Interviewer: The target is an AraC-type arabinose-binding/dimerisation domain-containing protein from Planococcus: MELIAAPYHLNDKAKNIQPILNVEKTKIINIQLQQGETVPEHAVDADVAIIARSGKVNFTVEGKTVEVSPQQVLYMAPLEKHSLAAVEASDLMVVQTKR

The starting nanobody, numbered sequentially, is: EVQLLESGGGEVQPGGSLRLSCAASGFTVSSYNMSWYRQAPGKQREWVSVIYKNGGTNYAESVKGRFTISRDNAKNTLYLQMSSLRAEDTAVYYCVRLGIVIDDDGIWNDDYWGQGTLVTVKP

Predicted starting complex, target first:
């Protein structure tokens, strides 16, 4: 059993990217972005779930744009190309599960 | 080759002003989110300000209203205009090109740091 801290950093950092968990087939990454920050288009060979702890981020997935906030979970299949842009200061958990 | 060369640091009285410059080479400043960080003696580095590719800006609460980040694309240079300086602003100031690298293991910081310029606010 491991209990792993993922504190909020955007009061004193421009961004924060922290690996949280990397075991066998499962990776969890915490990504904290200021308003207007982007992540360029990429793809991951895993099932990806995006959970927003706070904020609002536009994800463009295979040419379609959706807004992710704490009331939604975004799922992306392996190799779906995606980019994102933070609409406001945002705190995301990225869960990647290798098949 | 990427280089960030900070200048403009020095000694200043409380309430005074300084303008820091960061000359960039090997890349175009307007193509990246650019940032200033600072580190006071015995303390951890702290974020000061950011200017995004789209020109939007953000500031740490401790400097809002006193510091202004800007860039000059013709000179490929990032600036930090500091005013109303206080003793707690004494630090080495770093120019940072913010970056993200994506690999098989995930998404990681790919920040590039300058060597820093010292700002001393005298009592």
């Amino acid at each position: 059993m491991e209990l792993i801290a993922a504190p909020y950093h955007l009061n004193d950092k421009a961004k924060n990217i922290q690996p949280i968990l990397n075991v066998e087939k499962t990776k969890i990454i915490n990504i904290q972005l200021q308003q207007g920050e982007t992540v360029p288009e990429h793809a991951v060979d895993a099932d990806v779930a995006i959970i927003a702890r706070s904020g609002k981020v536009n994800f463009t997935v295979e040419g379609k744009t959706v807004e992710v906030s704490p009331q939604q979970v975004l799922y992306m299949a392996p190799l779906e190309k995606h980019s994102l842009a933070a609409v406001e200061a945002s705190d995301l958990m990225v869960v990647q599960t290798k098949r | 080759e990427v280089q960030l060369l900070e200048s403009g640091g020095g000694e200043v009285q409380p309430g005074g002003s300084l303008r820091l410059s960061c000359a960039a080479s090997g890349f175009t400043v307007s193509s990246y989110n650019m940032s200033w960080y600072r580190q006071a003696p015995g303390k951890q580095r702290e974020w000061v300000s950011v200017i995004y590719k789209n020109g939007g800006t953000n500031y740490a609460e401790s400097v809002k209203g006193r510091f202004t980040i800007s860039r000059d694309n013709a000179k490929n240079t990032l600036y930090l205009q500091m005013s109303s300086l206080r003793a707690e602003d004494t630090a080495v100031y770093y120019c940072v090109r913010l970056g993200i690298v994506i690999d098989d293991d995930g998404i990681w910081n790919d920040d590039y740091w300058g060597q820093g310029t010292l700002v001393t606010v005298k009592p």

Designer: Every structure and binding outcome here comes from computation, not from experiment.

Interviewer: What does I102K/G106I do in the binder's CDR3?

Designer: It is computed to be unfavorable. Binder I102 rests against target P40 and H42, while G106 grazes target I29. The candidate has no reliable pose. Added charge or bulk could be responsible, but the mutations cannot be separated.

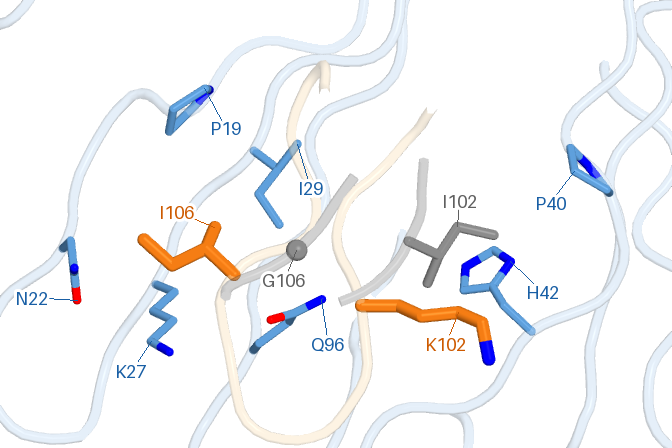
I102K/G106I near target I29, P40 and H42, with old side chains gray, new ones orange and target residues blue. Here and below, any dashes link polar atoms that lie close in one sampled model; some don't hold up in repeat predictions, and the text doesn't count them.

Interviewer: And N109D, in the same loop?

Designer: The predicted effect is negative. Binder N109 hydrogen-bonds to target K15. Aspartate could in principle pair with that lysine, but this candidate cannot be placed confidently, so contacts offer no explanation.

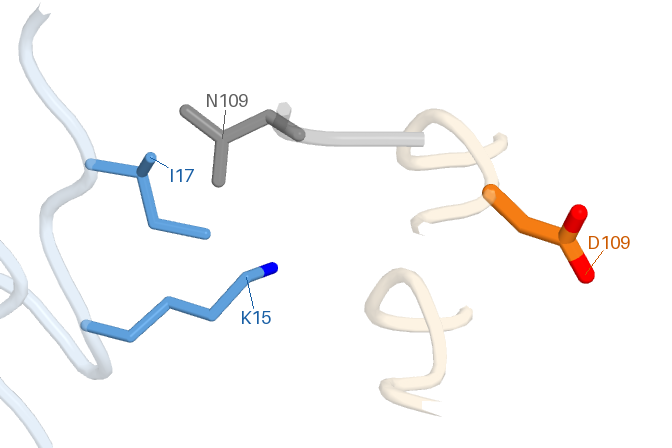
N109D overlaid on the earlier pose, beside target K15 and I17.

Interviewer: What about I102R/D111E?

Designer: That pair is computed to be unfavorable. Arginine puts charge where isoleucine meets target P40 and H42, and glutamate lengthens the side chain that forms a salt bridge with target K15. Either might disturb the fit; the new pose is uncertain.

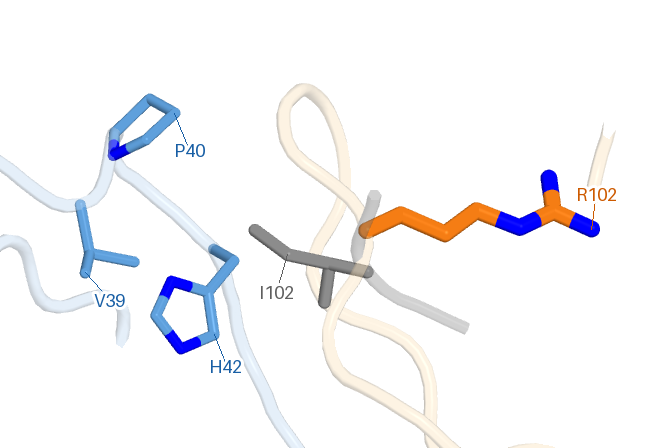
I102R beside target V39, P40 and H42.

Interviewer: How does Y52Q fare in CDR2?

Designer: Its predicted effect is positive, making this the current lead. Tyrosine lies against target Q34, Q35 and E37; glutamine hydrogen-bonds to the Q35 backbone and sits against G36. A slimmer side chain may let the binder settle better, since its Y37, W47 and I100 gain contacts with target K13, Q34 and P40, respectively.

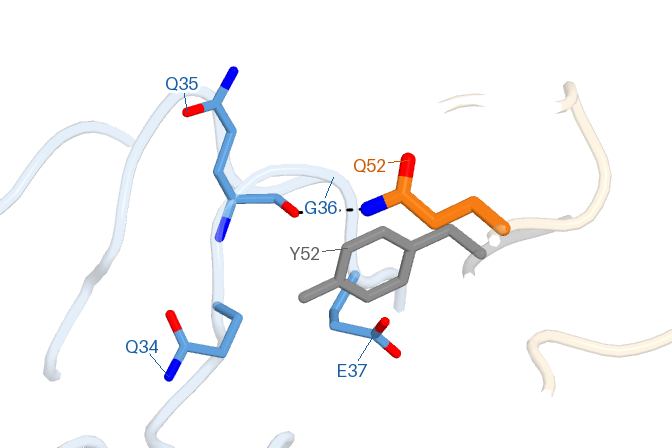
Y52Q beside target Q34, Q35, G36 and E37.

Interviewer: What happens with N33D/Q52Y?

Designer: It is computed to be strongly unfavorable, with no dependable pose. It reverses the glutamine mutation and puts an acid where binder N33, in CDR1, hydrogen-bonds to target E37. Charge repulsion plausibly contributes.

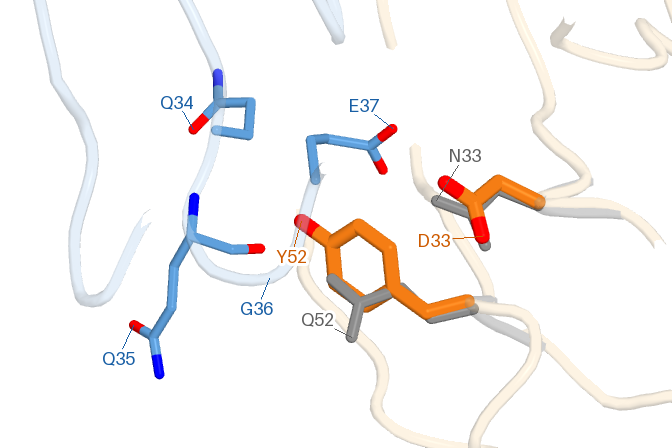
N33D/Q52Y overlaid on the earlier pose, beside target Q34 through E37.

Interviewer: And Q52T/G99E?

Designer: The predicted effect is strongly negative, and the placement is unresolved. Threonine may not reach the target Q35 backbone as glutamine does. Binder G99 hydrogen-bonds through its backbone to target K15, and adding a side chain might crowd that contact.

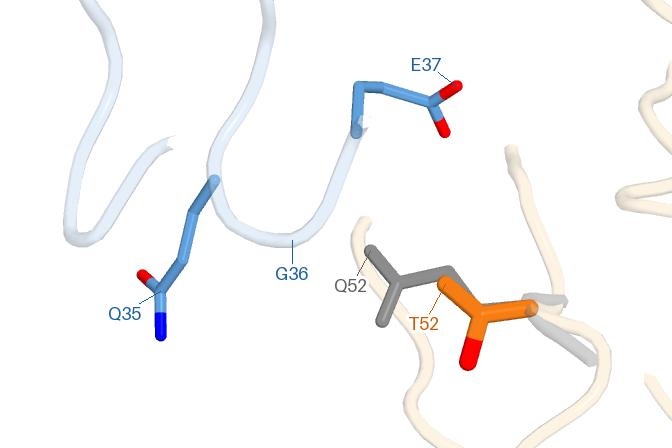
Q52T overlaid on the earlier pose, beside target Q35, G36 and E37.

Interviewer: What does W108R/N109D do?

Designer: It is computed to be favorable and joins Q52 in the current lead. Binder D109 turns the hydrogen bond with target K15 into a salt bridge, nestles against N16 and I17, and bonds to the I17 backbone. R108, like the tryptophan, only brushes the target. Binder I107 gains contact with target I29, while I100 loses target P40. Since N109D alone fares worse in the starting design, aspartate apparently needs R108, Q52 or both.

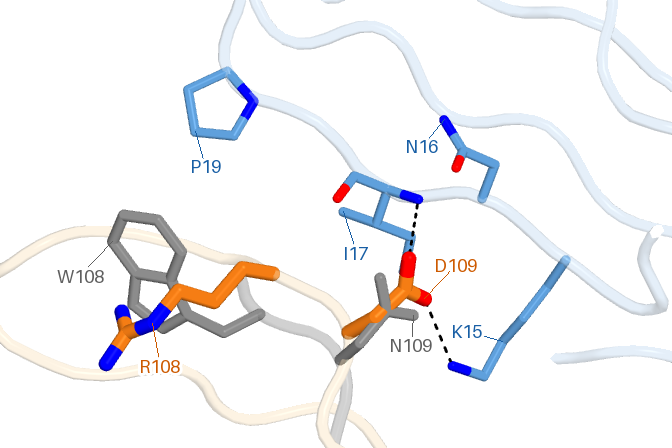
W108R/N109D beside target K15, N16, I17 and P19.

Interviewer: And V29I, in CDR1?

Designer: The predicted effect is about neutral, so the current lead stays. Neither side chain makes lasting contact with the target.

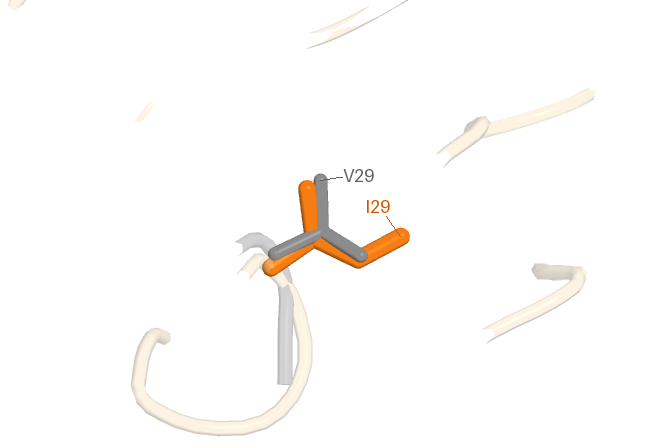
V29I, with no target residue close enough to draw.

Interviewer: What about V29I/Q52V?

Designer: This candidate is computed to be strongly unfavorable. Valine keeps contact with target G36 but loses glutamine's hydrogen bonds to Q35 and E37. The pose shifts, and binder D109 comes away from target N16 and I17. With V29I neutral alone, Q52V is the likely cause in this setting.

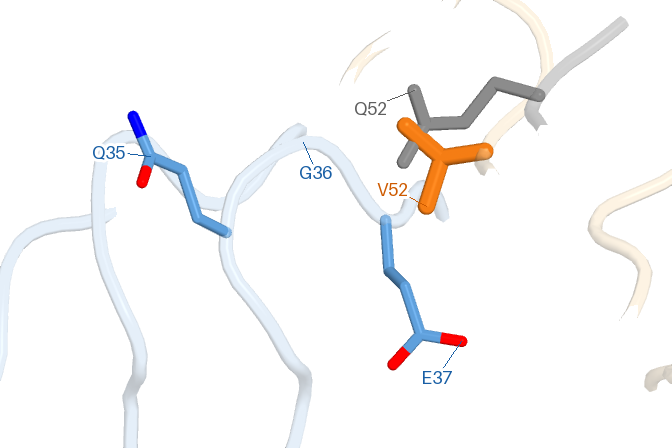
Q52V beside target Q35, G36 and E37.

Interviewer: How does I107L/R108Y compare?

Designer: Its predicted effect is strongly negative. Binder residue 107 trades target I17 and I29 for V39 and H42, Y108 leans on target P19, and D109 stops packing against I17. Isoleucine's branching may suit that hydrophobic patch, though the tyrosine could also be responsible.

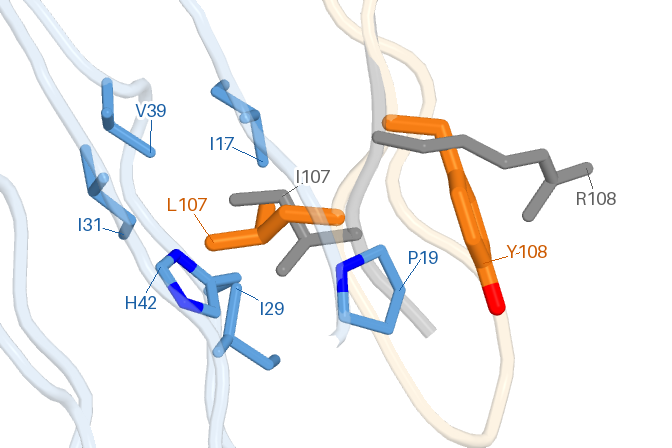
I107L/R108Y among target I17, P19, I29, V39 and H42.

Interviewer: And N58K/R108Y?

Designer: It is computed to be strongly unfavorable. Binder N58 hydrogen-bonds to the target Q35 backbone; lysine also bonds to Q35 and lies against it, while Y108 reaches target P19. Binder D109 loses target N16, but other contacts appear, so the size of the drop is unexplained.

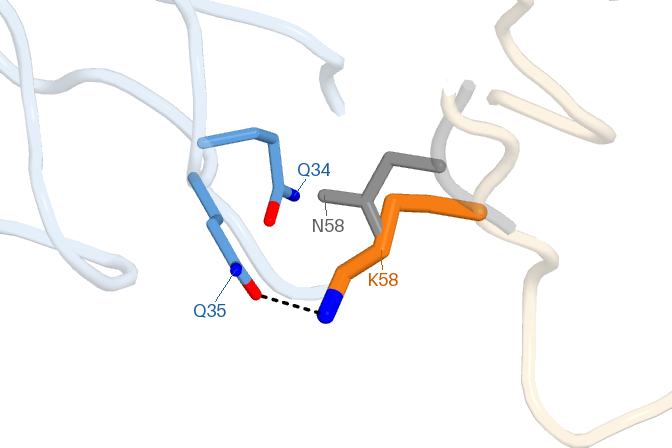
N58K beside target Q34 and Q35.

Interviewer: What about I107W alone?

Designer: The predicted effect is strongly negative, and no trustworthy pose emerges. Isoleucine fits against target I17 and I29. Tryptophan is also hydrophobic but much larger, suggesting that shape matters here.

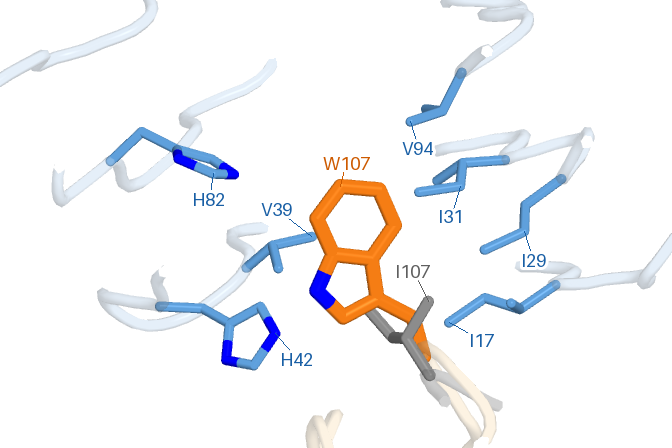
I107W among target I17, I29, I31, V39 and H42.

Interviewer: And S35T/D104S?

Designer: Together they are computed to be unfavorable. Binder residue 35 skims target A14 either way, while S104 gives up aspartate's faint contact with target K27. Lost charge attraction is possible, but such marginal contacts explain little.

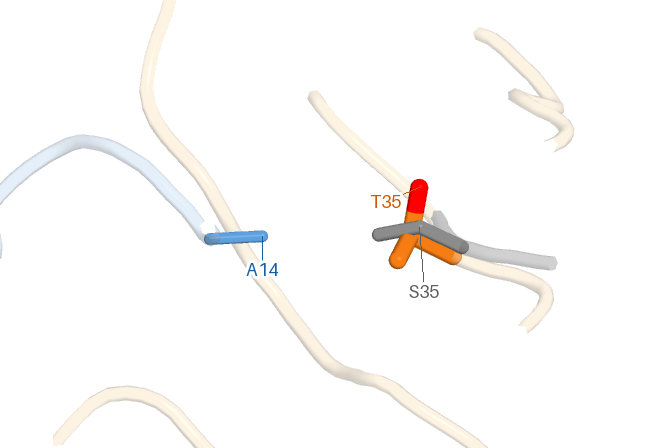
S35T beside target A14.

Interviewer: What comes of N33T/Q52Y?

Designer: A strongly negative predicted effect. Threonine touches target E37, and tyrosine covers Q34 through G36 while retaining the Q35 backbone bond, but both positions lose their hydrogen bonds to E37. Binder D109 also loses target N16 and I17, suggesting that the disturbance spreads to CDR3.

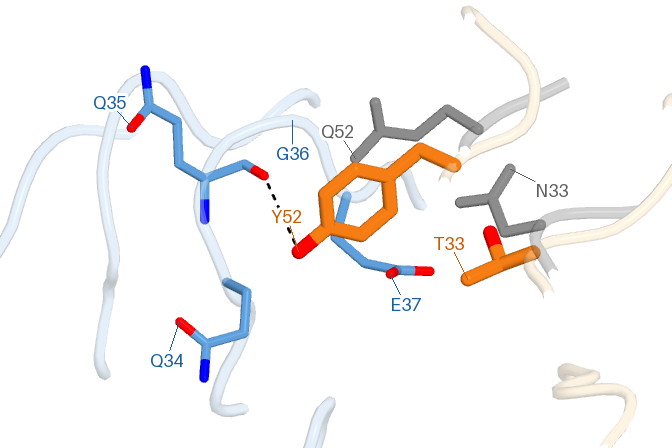
N33T/Q52Y beside target Q34 through E37.

Interviewer: And N33A/Q52V?

Designer: This pair is computed to be favorable and becomes the current lead. Both positions give up their hydrogen bonds: alanine just grazes target E37, while valine sits against G36 and E37. Binder D109 keeps its contacts, unlike in the valine candidate that retains N33. Perhaps alanine leaves room for valine to settle without displacing CDR3.

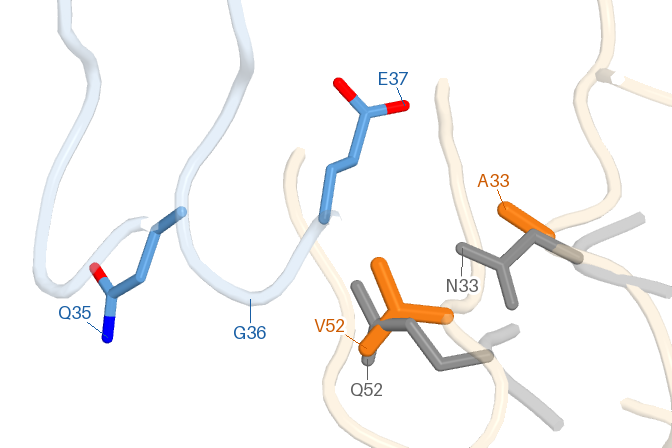
N33A/Q52V beside target Q35, G36 and E37.

Interviewer: What does V52F/R108Y do?

Designer: The predicted effect is strongly negative. Phenylalanine extends valine's contacts to target Q35, and Y108, like arginine, scarcely meets target I17. Binder N58 loses its Q35 backbone bond, while I107 and D109 lose target I29 and N16, respectively. Aromatic bulk at either position may unsettle the fit.

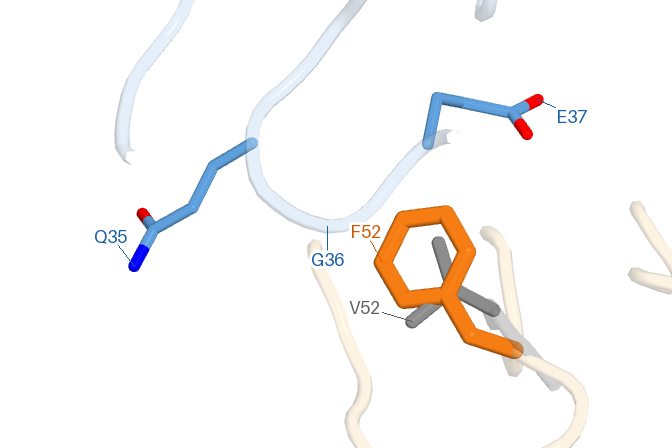
V52F beside target Q35, G36 and E37.

Interviewer: How about I100W/D109T?

Designer: It is computed to be strongly unfavorable. Binder I100 lies against target K15, I17 and V39, whereas tryptophan, in a different pose, contacts a patch including V23, K27 and Q96. T109 keeps none of aspartate's contacts. Changing both probably removes the grip around target K15.

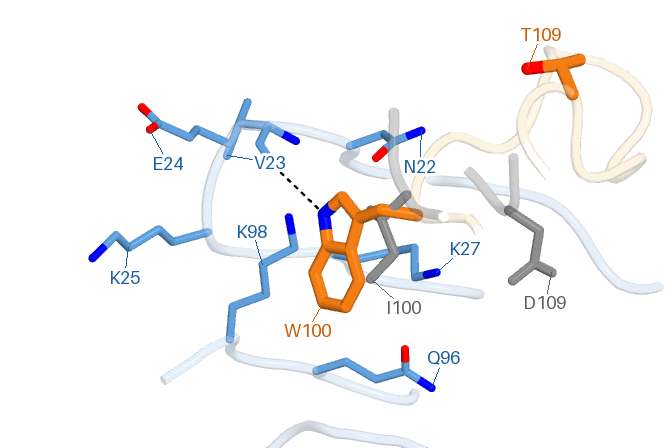
I100W/D109T, with the old binder overlaid on the new pose, near target V23, K27, Q96 and K98.

Interviewer: And N58R/I107T?

Designer: Here the predicted effect is strongly negative, with no well-defined pose. Arginine may be too long for asparagine's bond to the target Q35 backbone, and threonine offers less hydrophobic surface to target I17 and I29.

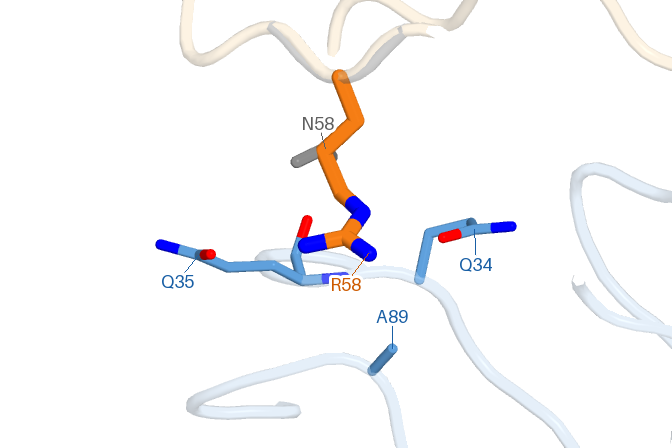
N58R overlaid on the earlier pose, near target Q34, Q35 and A89.

Interviewer: What about I102L?

Designer: It is computed to be strongly unfavorable. The binder adopts another pose, with leucine against target P19 and I29 instead of P40 and H42. Only the branching changes, which suggests that this position depends on isoleucine's shape.

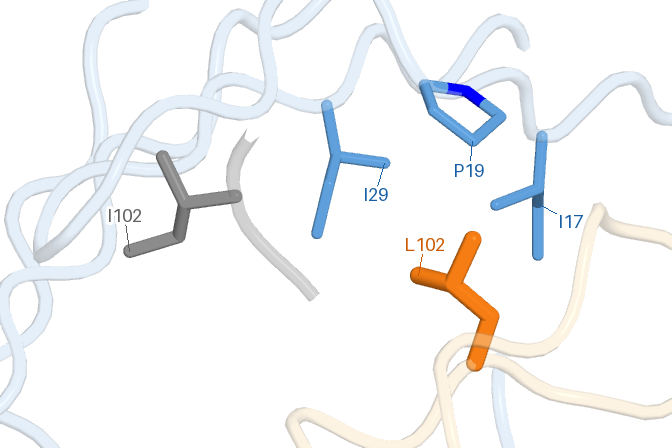
I102L, with the old binder overlaid on the new pose, near target I17, P19 and I29.

Interviewer: Which design comes out best overall?

Designer: The one carrying N33A/Y52V/W108R/N109D, computed to be far more favorable than the start, with a confidently predicted interface: EVQLLESGGGEVQPGGSLRLSCAASGFTVSSYAMSWYRQAPGKQREWVSVIVKNGGTNYAESVKGRFTISRDNAKNTLYLQMSSLRAEDTAVYYCVRLGIVIDDDGIRDDDYWGQGTLVTVKP

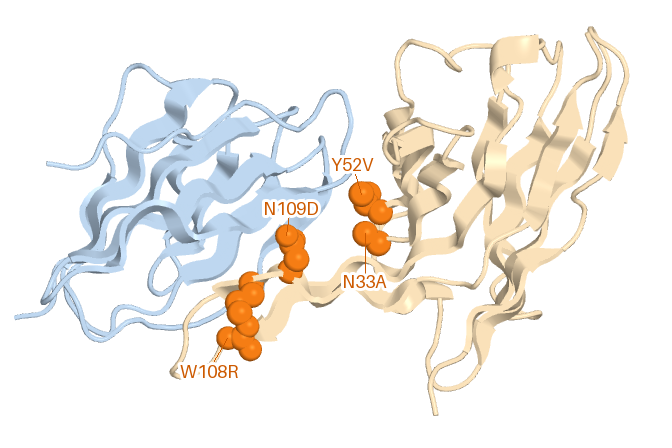
The final complex, with the target pale blue, the binder pale orange and side chains differing from the start as orange spheres.

Interviewer: So what does this target want from a binder?

Designer: The predictions favor a CDR3 that holds target K15 with acidic D109 and D111 and the backbone of G99, though D109's benefit appears only alongside R108, after Y52 is replaced. They favor isoleucines at binder 100, 102 and 107, covering target I17, I29, V39, P40 and H42. Framework aromatics Y37 and W47 hold target D12 through A14 by packing and backbone hydrogen bonds. Along target Q35 through E37, the preference is for hydrogen-bonding N58 and compact V52 paired with small A33.

The predictions argue against reshaping those isoleucines, aromatics at binder 52, and V52 with N33 retained. Tyrosine at binder 108, long basic residues at 58 and an acid at 33 also look unfavorable, although each appears only in combination with another mutation.